# A nanobody against a Dothideomycetes thioesterase domain

An aspartate on a surface loop was the most distinctive residue of this site, met in the starting model by a lysine, a tyrosine and a tryptophan of the nanobody. The target was a thioesterase domain-containing protein from Dothideomycetes fungi. All structures and outcomes here came from computational prediction, and real binding may differ.

Target sequence: MVRWLDLKSEPNSRAGLFLIDMKDTNYPFFDGNLRGHLKLISVDIDSNDPTLAKSVFELTCDKSLCNATGNLHGGAVALAFDMCTSVTVAPVAKDDFWDTGHVSRTLNCTYIRPAPEGTVLLVESDIVHLGKSMGMIRGVMRRKDNGLVCYTCEHGKARVIRPKPSL

Starting nanobody: QVQLVESGGGLVRTGGSLRLSCAASGSSFAGNTFKWYRQAPGLQREWIATIMFFGFIKYASSVEGRFTGSRENEETVYLYLNNLEPEDTAVYYCEVFVARTLEFYWGQGTQVTVSS

Predicted complex (target, then binder):
């Protein structure tokens, strides 16, 4: 498990990516509950193209993420993809290249199979392309226990381009 | 309006340590990205570190292993400077990207002087 606190306590360790694991009083925004249910498992930066990476996260489907029928809420799926595919940009970001901000243009989710309460999912996130202004990241959620695909996504992002200072 | 203030600079001997602070008052929303730069006299501004909105931190190779960034909250970040050398002498600047407004702000800088 990678946490914000682990980064502070290990200043020379840059091998792992980490999610902010904020206590409930420190992060009052919509995605706060979901952050507590995501764990970064691995990151692999492509050896031939340093702008490409693949990340794998673990998502535990507890009751707070479920809809009324006891399955992972379709909105929680979308939010998890939004977060995981966005975070996957960080390993390949550089000064003035996807390192400040990027905004969603599209997030297209396909719901293939429900994931009941208690399911552990792997969220696999692959950068398809990061250009100067636009990027595409692909996501797949599959059950950890048997590899069955439950959801997929395609996330189109726009890079926030820094205005040149006139100093 | 966002105001950004760096602090924590000073005079320190070679091998010493300092903690720099950057406070971006008026920016209490999530999504802010902070960057540290430094500028020595007569040189161009050098990028040091980016503290991204979700907590990931990237460092310039020149300071990797010696400097450590951290985020306290959405308004405040730190830069821990360790094993300082005279060539680290510079004015250190913080920049914030405020995601809500898509605006960039710079501070006035804080002087770090490393003596032998």
């Amino acid at each position: 498990m990678v946490r914000w606190l682990d980064l502070k306590s290990e200043p020379n360790s840059r091998a792992g990516l980490f999610l902010i694991d904020m206590k409930d009083t420190n992060y009052p925004f919509f995605d706060g509950n979901l952050r507590g249910h995501l764990k970064l498992i691995s990151v692999d930066i492509d050896s031939n193209d340093p702008t490409l990476a693949k990340s794998v996260f673990e998502l535990t489907c507890d009751k707070s993420l479920c809809n009324a029928t006891g399955n992972l809420h379709g909105g929680a799926v979308a939010l998890a993809f939004d977060m995981c595919t966005s975070v996957t940009v960080a390993p390949v970001a550089k000064d003035d290249f996807w390192d400040t901000g990027h905004v969603s243009r599209t997030l297209n989710c396909t719901y293939i199979r429900p994931a009941p309460e208690g399911t552990v999912l792997l969220v696999e996130s692959d950068i398809v392309h990061l250009g100067k202004s636009m990027g595409m990241i692909r996501g797949v959620m599959r059950r950890k226990d048997n590899g069955l695909v439950c959801y997929t996504c395609e996330h189109g992002k726009a890079r926030v381009i820094r205005p040149k200072p006139s100093l | 309006q966002v105001q950004l203030v760096e602090s924590g600079g000073g005079l320190v001997r070679t091998g010493g340590s300092l903690r720099l602070s950057c406070a971006a008052s008026g920016s209490s929303f999530a999504g802010n990205t902070f960057k540290w730069y430094r500028q020595a006299p007569g040189l161009q501004r050098e990028w040091i570190a980016t503290i991204m909105f979700f907590g990931f931190i990237k460092y310039a190779s020149s300071v990797e292993g010696r400097f450590t960034g951290s985020r306290e909250n959405e308004e405040t970040v730190y830069l821990y400077l360790n094993n300082l050398e005279p060539e680290d002498t510079a004015v250190y600047y913080c920049e914030v990207f405020v995601a809500r407004t898509l605006e960039f702000y710079w501070g006035q800088g804080t002087q770090v002087t490393v003596s032998s």

Numbering ran sequentially along each chain, not by an antibody scheme. The aspartate was target Asp95, and nearby the binder's CDR2 covered a helical patch at target Val87, Ala90 and Pro91. Each mutant was made from, and compared with, the best design at the time, called the parent.

## CDR2 and its neighbours

G55A with F56I lowered predicted affinity sharply. Binder Gly55 had only grazed target Trp4, while Phe56 had rested on target Ala90 and Pro91. The mutant could not be placed reliably. Either a stiffer backbone or the loss of the flat ring might have been responsible.

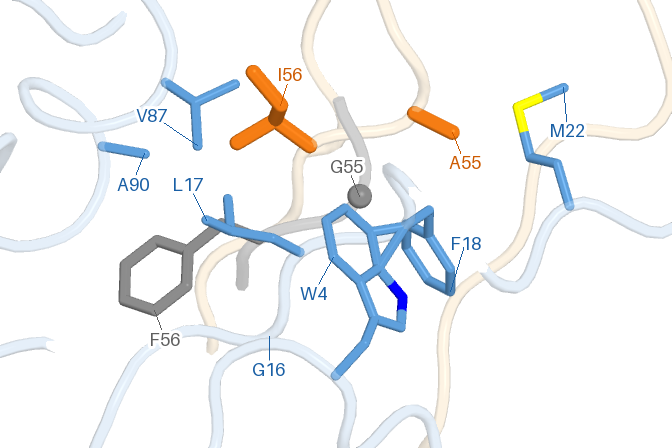
G55A and F56I near target Trp4, Val87 and Ala90, with old side chains gray, new ones orange and target residues blue. The close-ups each come from a single predicted structure, whose polar contacts are dashed; only those that persist from model to model count as bonds in the text.

The K58Y mutant underperformed badly in silico. Binder Lys58 had hydrogen-bonded to the backbone of target Pro91, and with tyrosine no dependable binding mode emerged. A rigid ring probably could not reach that backbone as a flexible amine did.

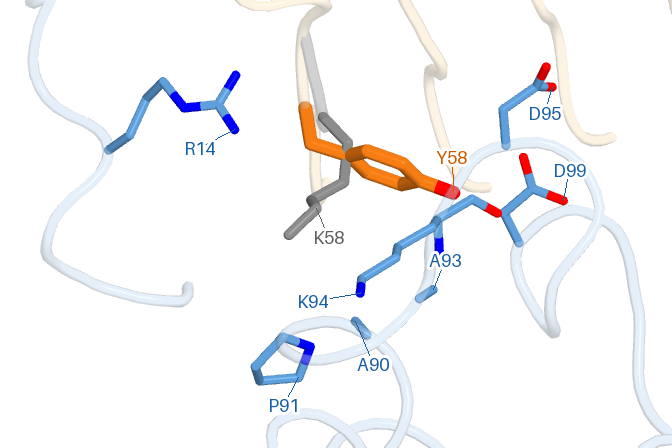
K58Y laid onto the parent's pose, beside target Pro91, Ala93 and Lys94.

Computed binding went far down when T33I was combined with Y59F. Binder Thr33 had lain against target Thr100 and hydrogen-bonded to its backbone, whereas Tyr59 had no regular partner. Isoleucine lacks a hydroxyl for such a bond, but the uncertain model left the cause open.

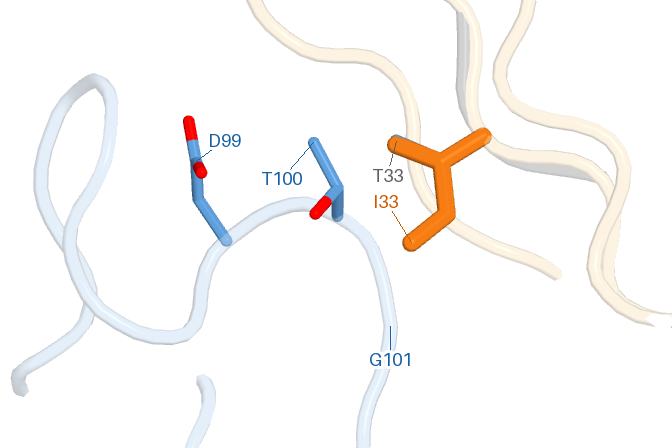
T33I laid onto the parent's pose, next to target Asp99, Thr100 and Gly101.

For I51S with F54M, predicted affinity was much lower. Binder Ile51 had not consistently touched the target, while Phe54 had covered target Val87 and Ala90. No credible complex was obtained. Methionine may have covered the helix less well, or serine may have weakened the support beneath CDR2.

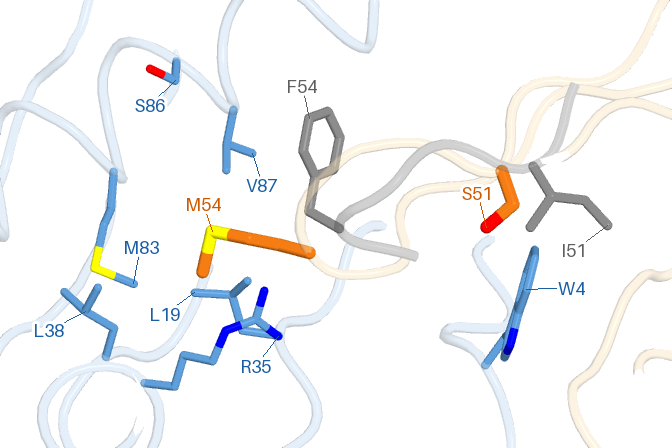
F54M and I51S, with target Leu19, Ser86 and Val87.

Pairing F53L with Y59N made predicted affinity fall. Binder Phe53 had brushed target Thr100 and His102, and neither new residue found a lasting contact. The nanobody shifted, bringing its Phe56 onto target Val87 but costing its Thr50 the hydrogen bond and packing with target Asp99. That loss plausibly contributed.

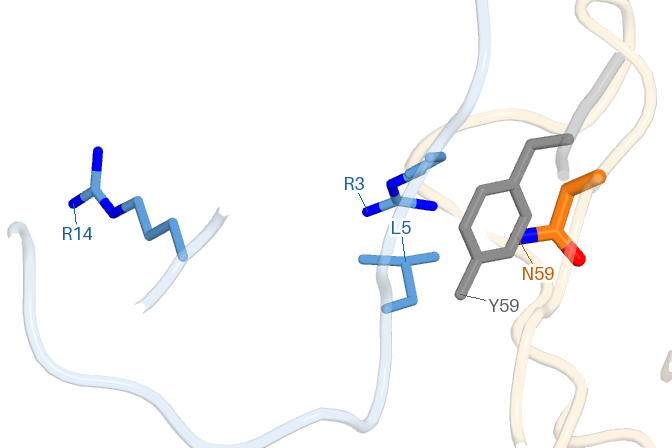
Y59N, with target Arg3, Leu5 and Arg14.

Y59F alone outperformed the parent in silico. Where the tyrosine had been unengaged, binder Phe59 lay against target Phe18; dropping the hydroxyl presumably suited this nonpolar neighbour. The pose moved, so that binder Ile51 met target Ile20, Phe56 reached target Val87, and Ile57 formed a backbone hydrogen bond with target Phe18. Binder Met52 left target Asp99, and Phe56 left target Pro91. This mutant became the parent, and its result pointed to T33I as the liability in the earlier pair.

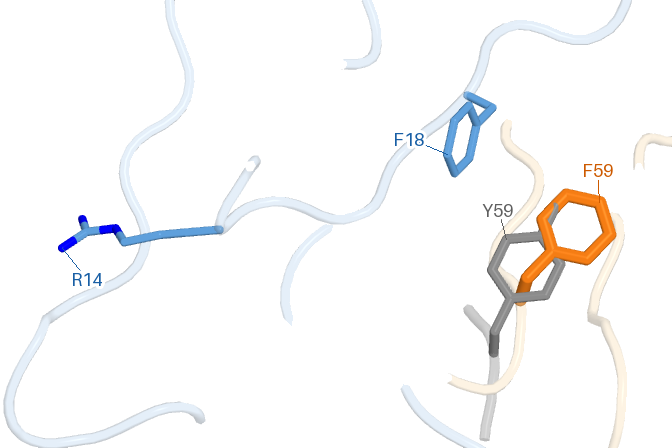
Y59F, with target Arg14 and Phe18.

## The aromatic contacts and CDR1

With G55A and F97Y together, predicted affinity fell steeply. In the new parent, binder Gly55 made a backbone hydrogen bond with target Ile20, and Phe97 sat on target Thr100 and Val160. The mutant had no trustworthy pose. Alanine may have strained the turn, or the added hydroxyl may have been buried without a partner.

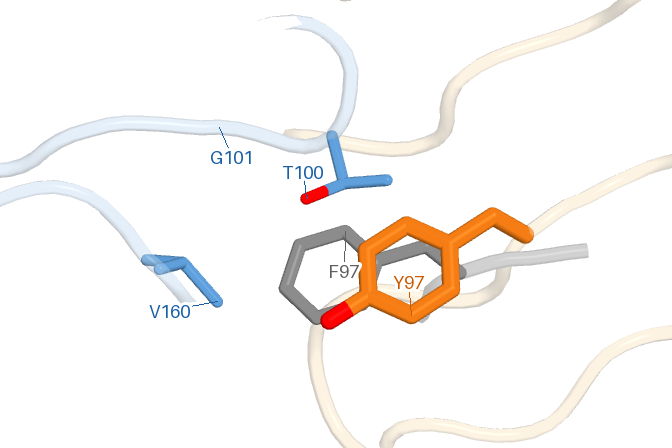
F97Y, facing target Thr100, Gly101 and Val160.

F54W left computed binding essentially unchanged. Binder Phe54 had touched target Val87, and the larger indole also reached target Trp4, Ser86 and His102. There was evidently room for a bigger aromatic, but the extra contact brought no predicted gain, and Phe54 was kept.

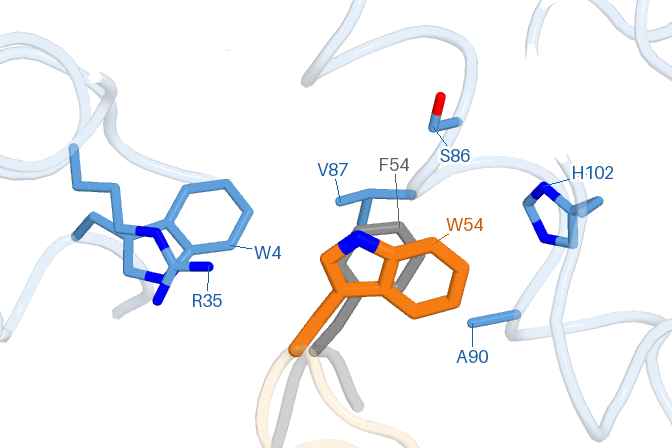
F54W among target Trp4, Ser86, Val87 and His102.

Predicted affinity rose with S28T and A30G in CDR1. Binder position 28 stayed clear of the target, glycine gave up the contact of Ala30 with target Phe29, and binder Phe56 came off target Val87 and Ala90. These changes did not explain the gain, and neither substitution was tested alone. Both were carried forward.

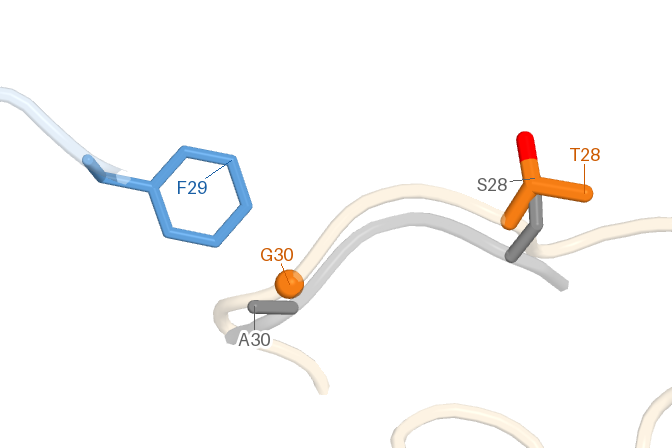
A30G and S28T, with target Phe29.

## The acidic loop and the CDR2 tip

A mutant carrying K35Y and F54L underperformed the parent by a wide margin in silico. Binder Lys35 had formed salt bridges with target Asp95 and Asp99, and Phe54 had rested on target Ser86 and Val87. The complex could no longer be modelled with confidence. Removing the positive charge between the carboxylates was a likely cause, though leucine may have added to it.

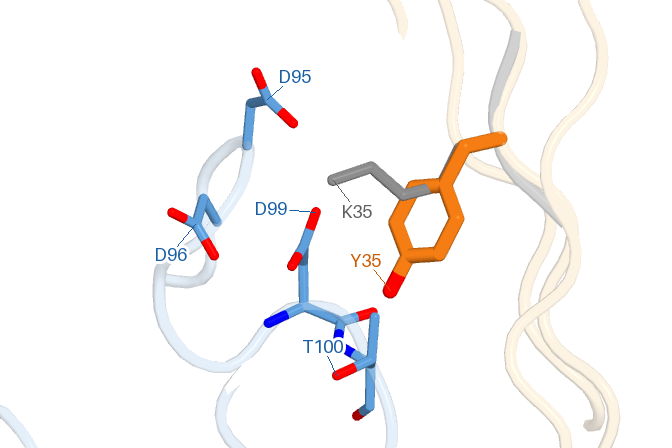
K35Y laid onto the parent's pose, near target Asp95, Asp96 and Asp99.

F56R sent computed binding far down. In this parent, binder Phe56 nestled among target Leu5, Leu7, Leu17 and Leu19. Arginine gave no convincing placement, probably because a charged group is costly to bury among leucines.

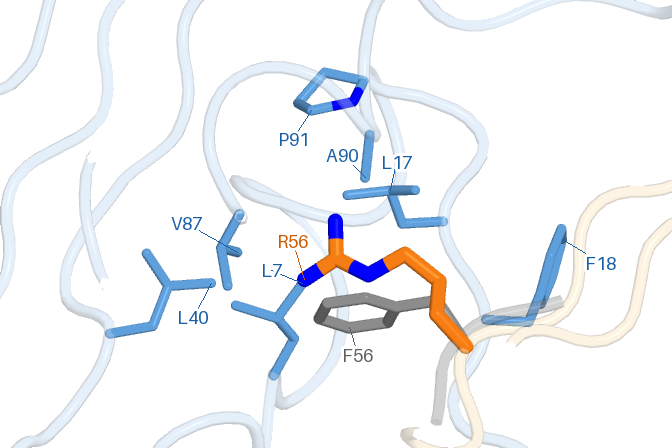
F56R laid onto the parent's pose, with target Leu7, Leu17 and Leu40.

Predicted affinity was much lower for K35F with L102T. Phenylalanine could not replace the salt bridges of binder Lys35 to target Asp95 and Asp99, and the pose was left unresolved. Binder Leu102 had only skimmed target Val160, so suspicion fell mainly on losing the lysine, although that was never tested alone.

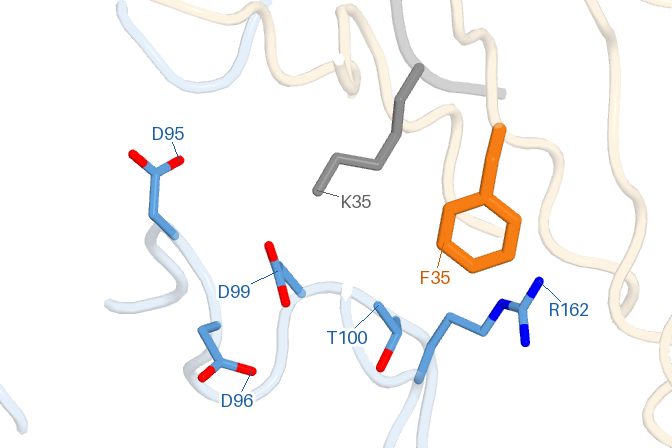
K35F, with target Asp95, Asp99 and Arg162.

Combining F54V and F59W caused a large fall in predicted affinity. Binder Val54 only grazed target Leu19, Val87 and Ala90, where phenylalanine had sat firmly on the helix, and Trp59 lost target Phe18. The nanobody shifted: its Met52 gained target Ala93, and its Phe56 returned to target Ala90 and Pro91. Target Ile20 lost both binder Ile51 and the Gly55 backbone bond, and binder Tyr37 stopped packing against target Asp95. Valine may have been too small, tryptophan too bulky, or both.

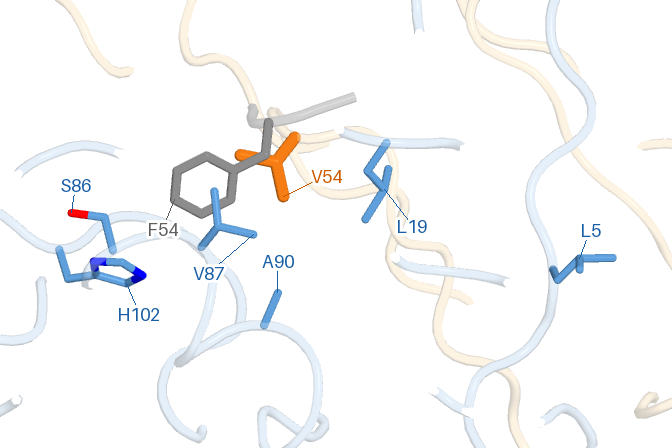
F54V, with target Leu19, Val87 and Ala90.

Computed binding went down with G55L. The leucine kept the backbone bond to target Ile20 and added side-chain contact with target Ile20 and Met22. Binder Thr33 regained its hydrogen bond to target Thr100, while Tyr37 lost packing on target Asp95. The contacts did not clearly account for the decline. The turn may favor a backbone shape easiest for glycine, which would also fit both G55A mutants.

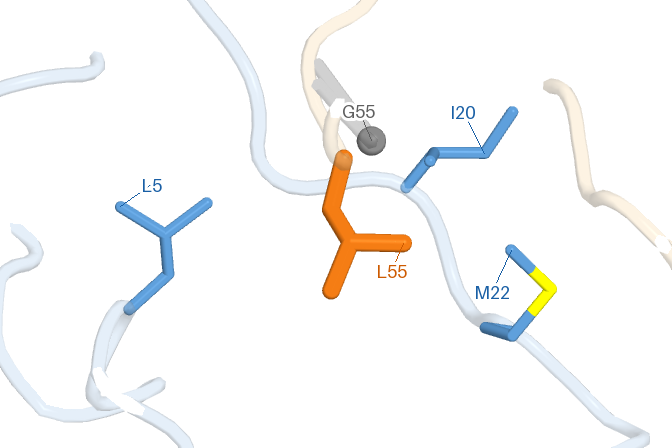
G55L, beside target Leu5, Ile20 and Met22.

## The base of CDR3

I51V with E95S underperformed heavily in silico. Binder Ile51 had leaned on target Ile20, and binder Glu95 had formed a salt bridge with target Arg162. The mutant's position on the target was indeterminate. Serine removed the arginine's countercharge and valine shortened a hydrophobic contact, so either could have mattered.

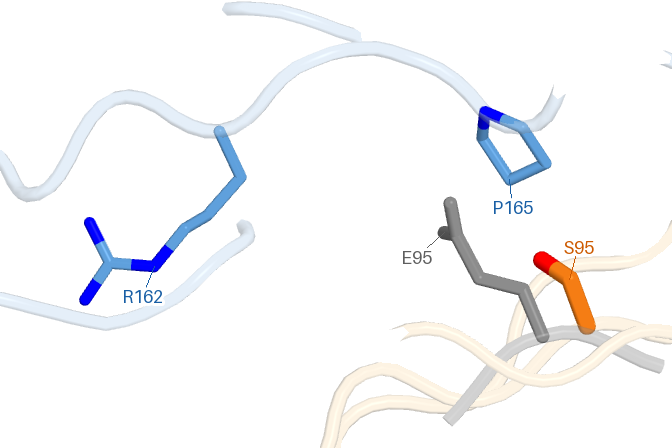
E95S, with target Arg162 and Pro165.

## The whole interface

The best design carried S28T, A30G and Y59F. Its predicted affinity was far higher than that of the starting nanobody, though its interface was modelled with only moderate confidence.

Final nanobody: QVQLVESGGGLVRTGGSLRLSCAASGSTFGGNTFKWYRQAPGLQREWIATIMFFGFIKFASSVEGRFTGSRENEETVYLYLNNLEPEDTAVYYCEVFVARTLEFYWGQGTQVTVSS

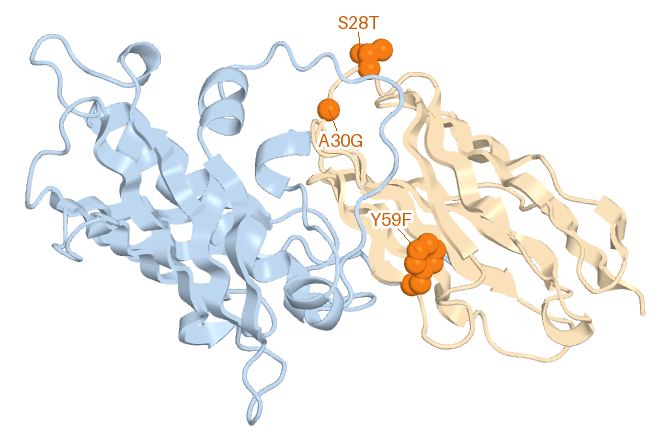
The final complex, with the target pale blue, the binder pale orange and side chains that differ from the start as orange spheres.

## What the target favored

The predictions favored complementary charges at the polar part of the site: binder Lys35 between target Asp95 and Asp99, and binder Glu95 against target Arg162. Binder Tyr37 and Thr50 added hydrogen bonds to the aspartates, and Lys58 bonded to the target backbone at Pro91 and Ala93. Target Thr100 accommodated the binder's small Thr33 and, with target Val160, the rings of binder Phe97 and Phe104.

The nonpolar part favored aromatics on the binder: phenylalanine or tryptophan at 54 over target Ser86 and Val87, Phe56 in the target's leucine cluster, and Phe59 against target Phe18. The target's loop from Phe18 to Asp24 also offered backbone hydrogen bonds, taken up by binder Gly55, Ile57, Arg71 and Glu72.

The clearest things to avoid, judged by single substitutions in silico, were arginine at binder position 56, tyrosine at 58 and leucine in place of Gly55. Paired substitutions argued less directly against isoleucine at 33, nonaromatic residues at 54, and neutralizing Lys35 or Glu95. Extra contact alone did not raise predicted affinity at either 54 or 55.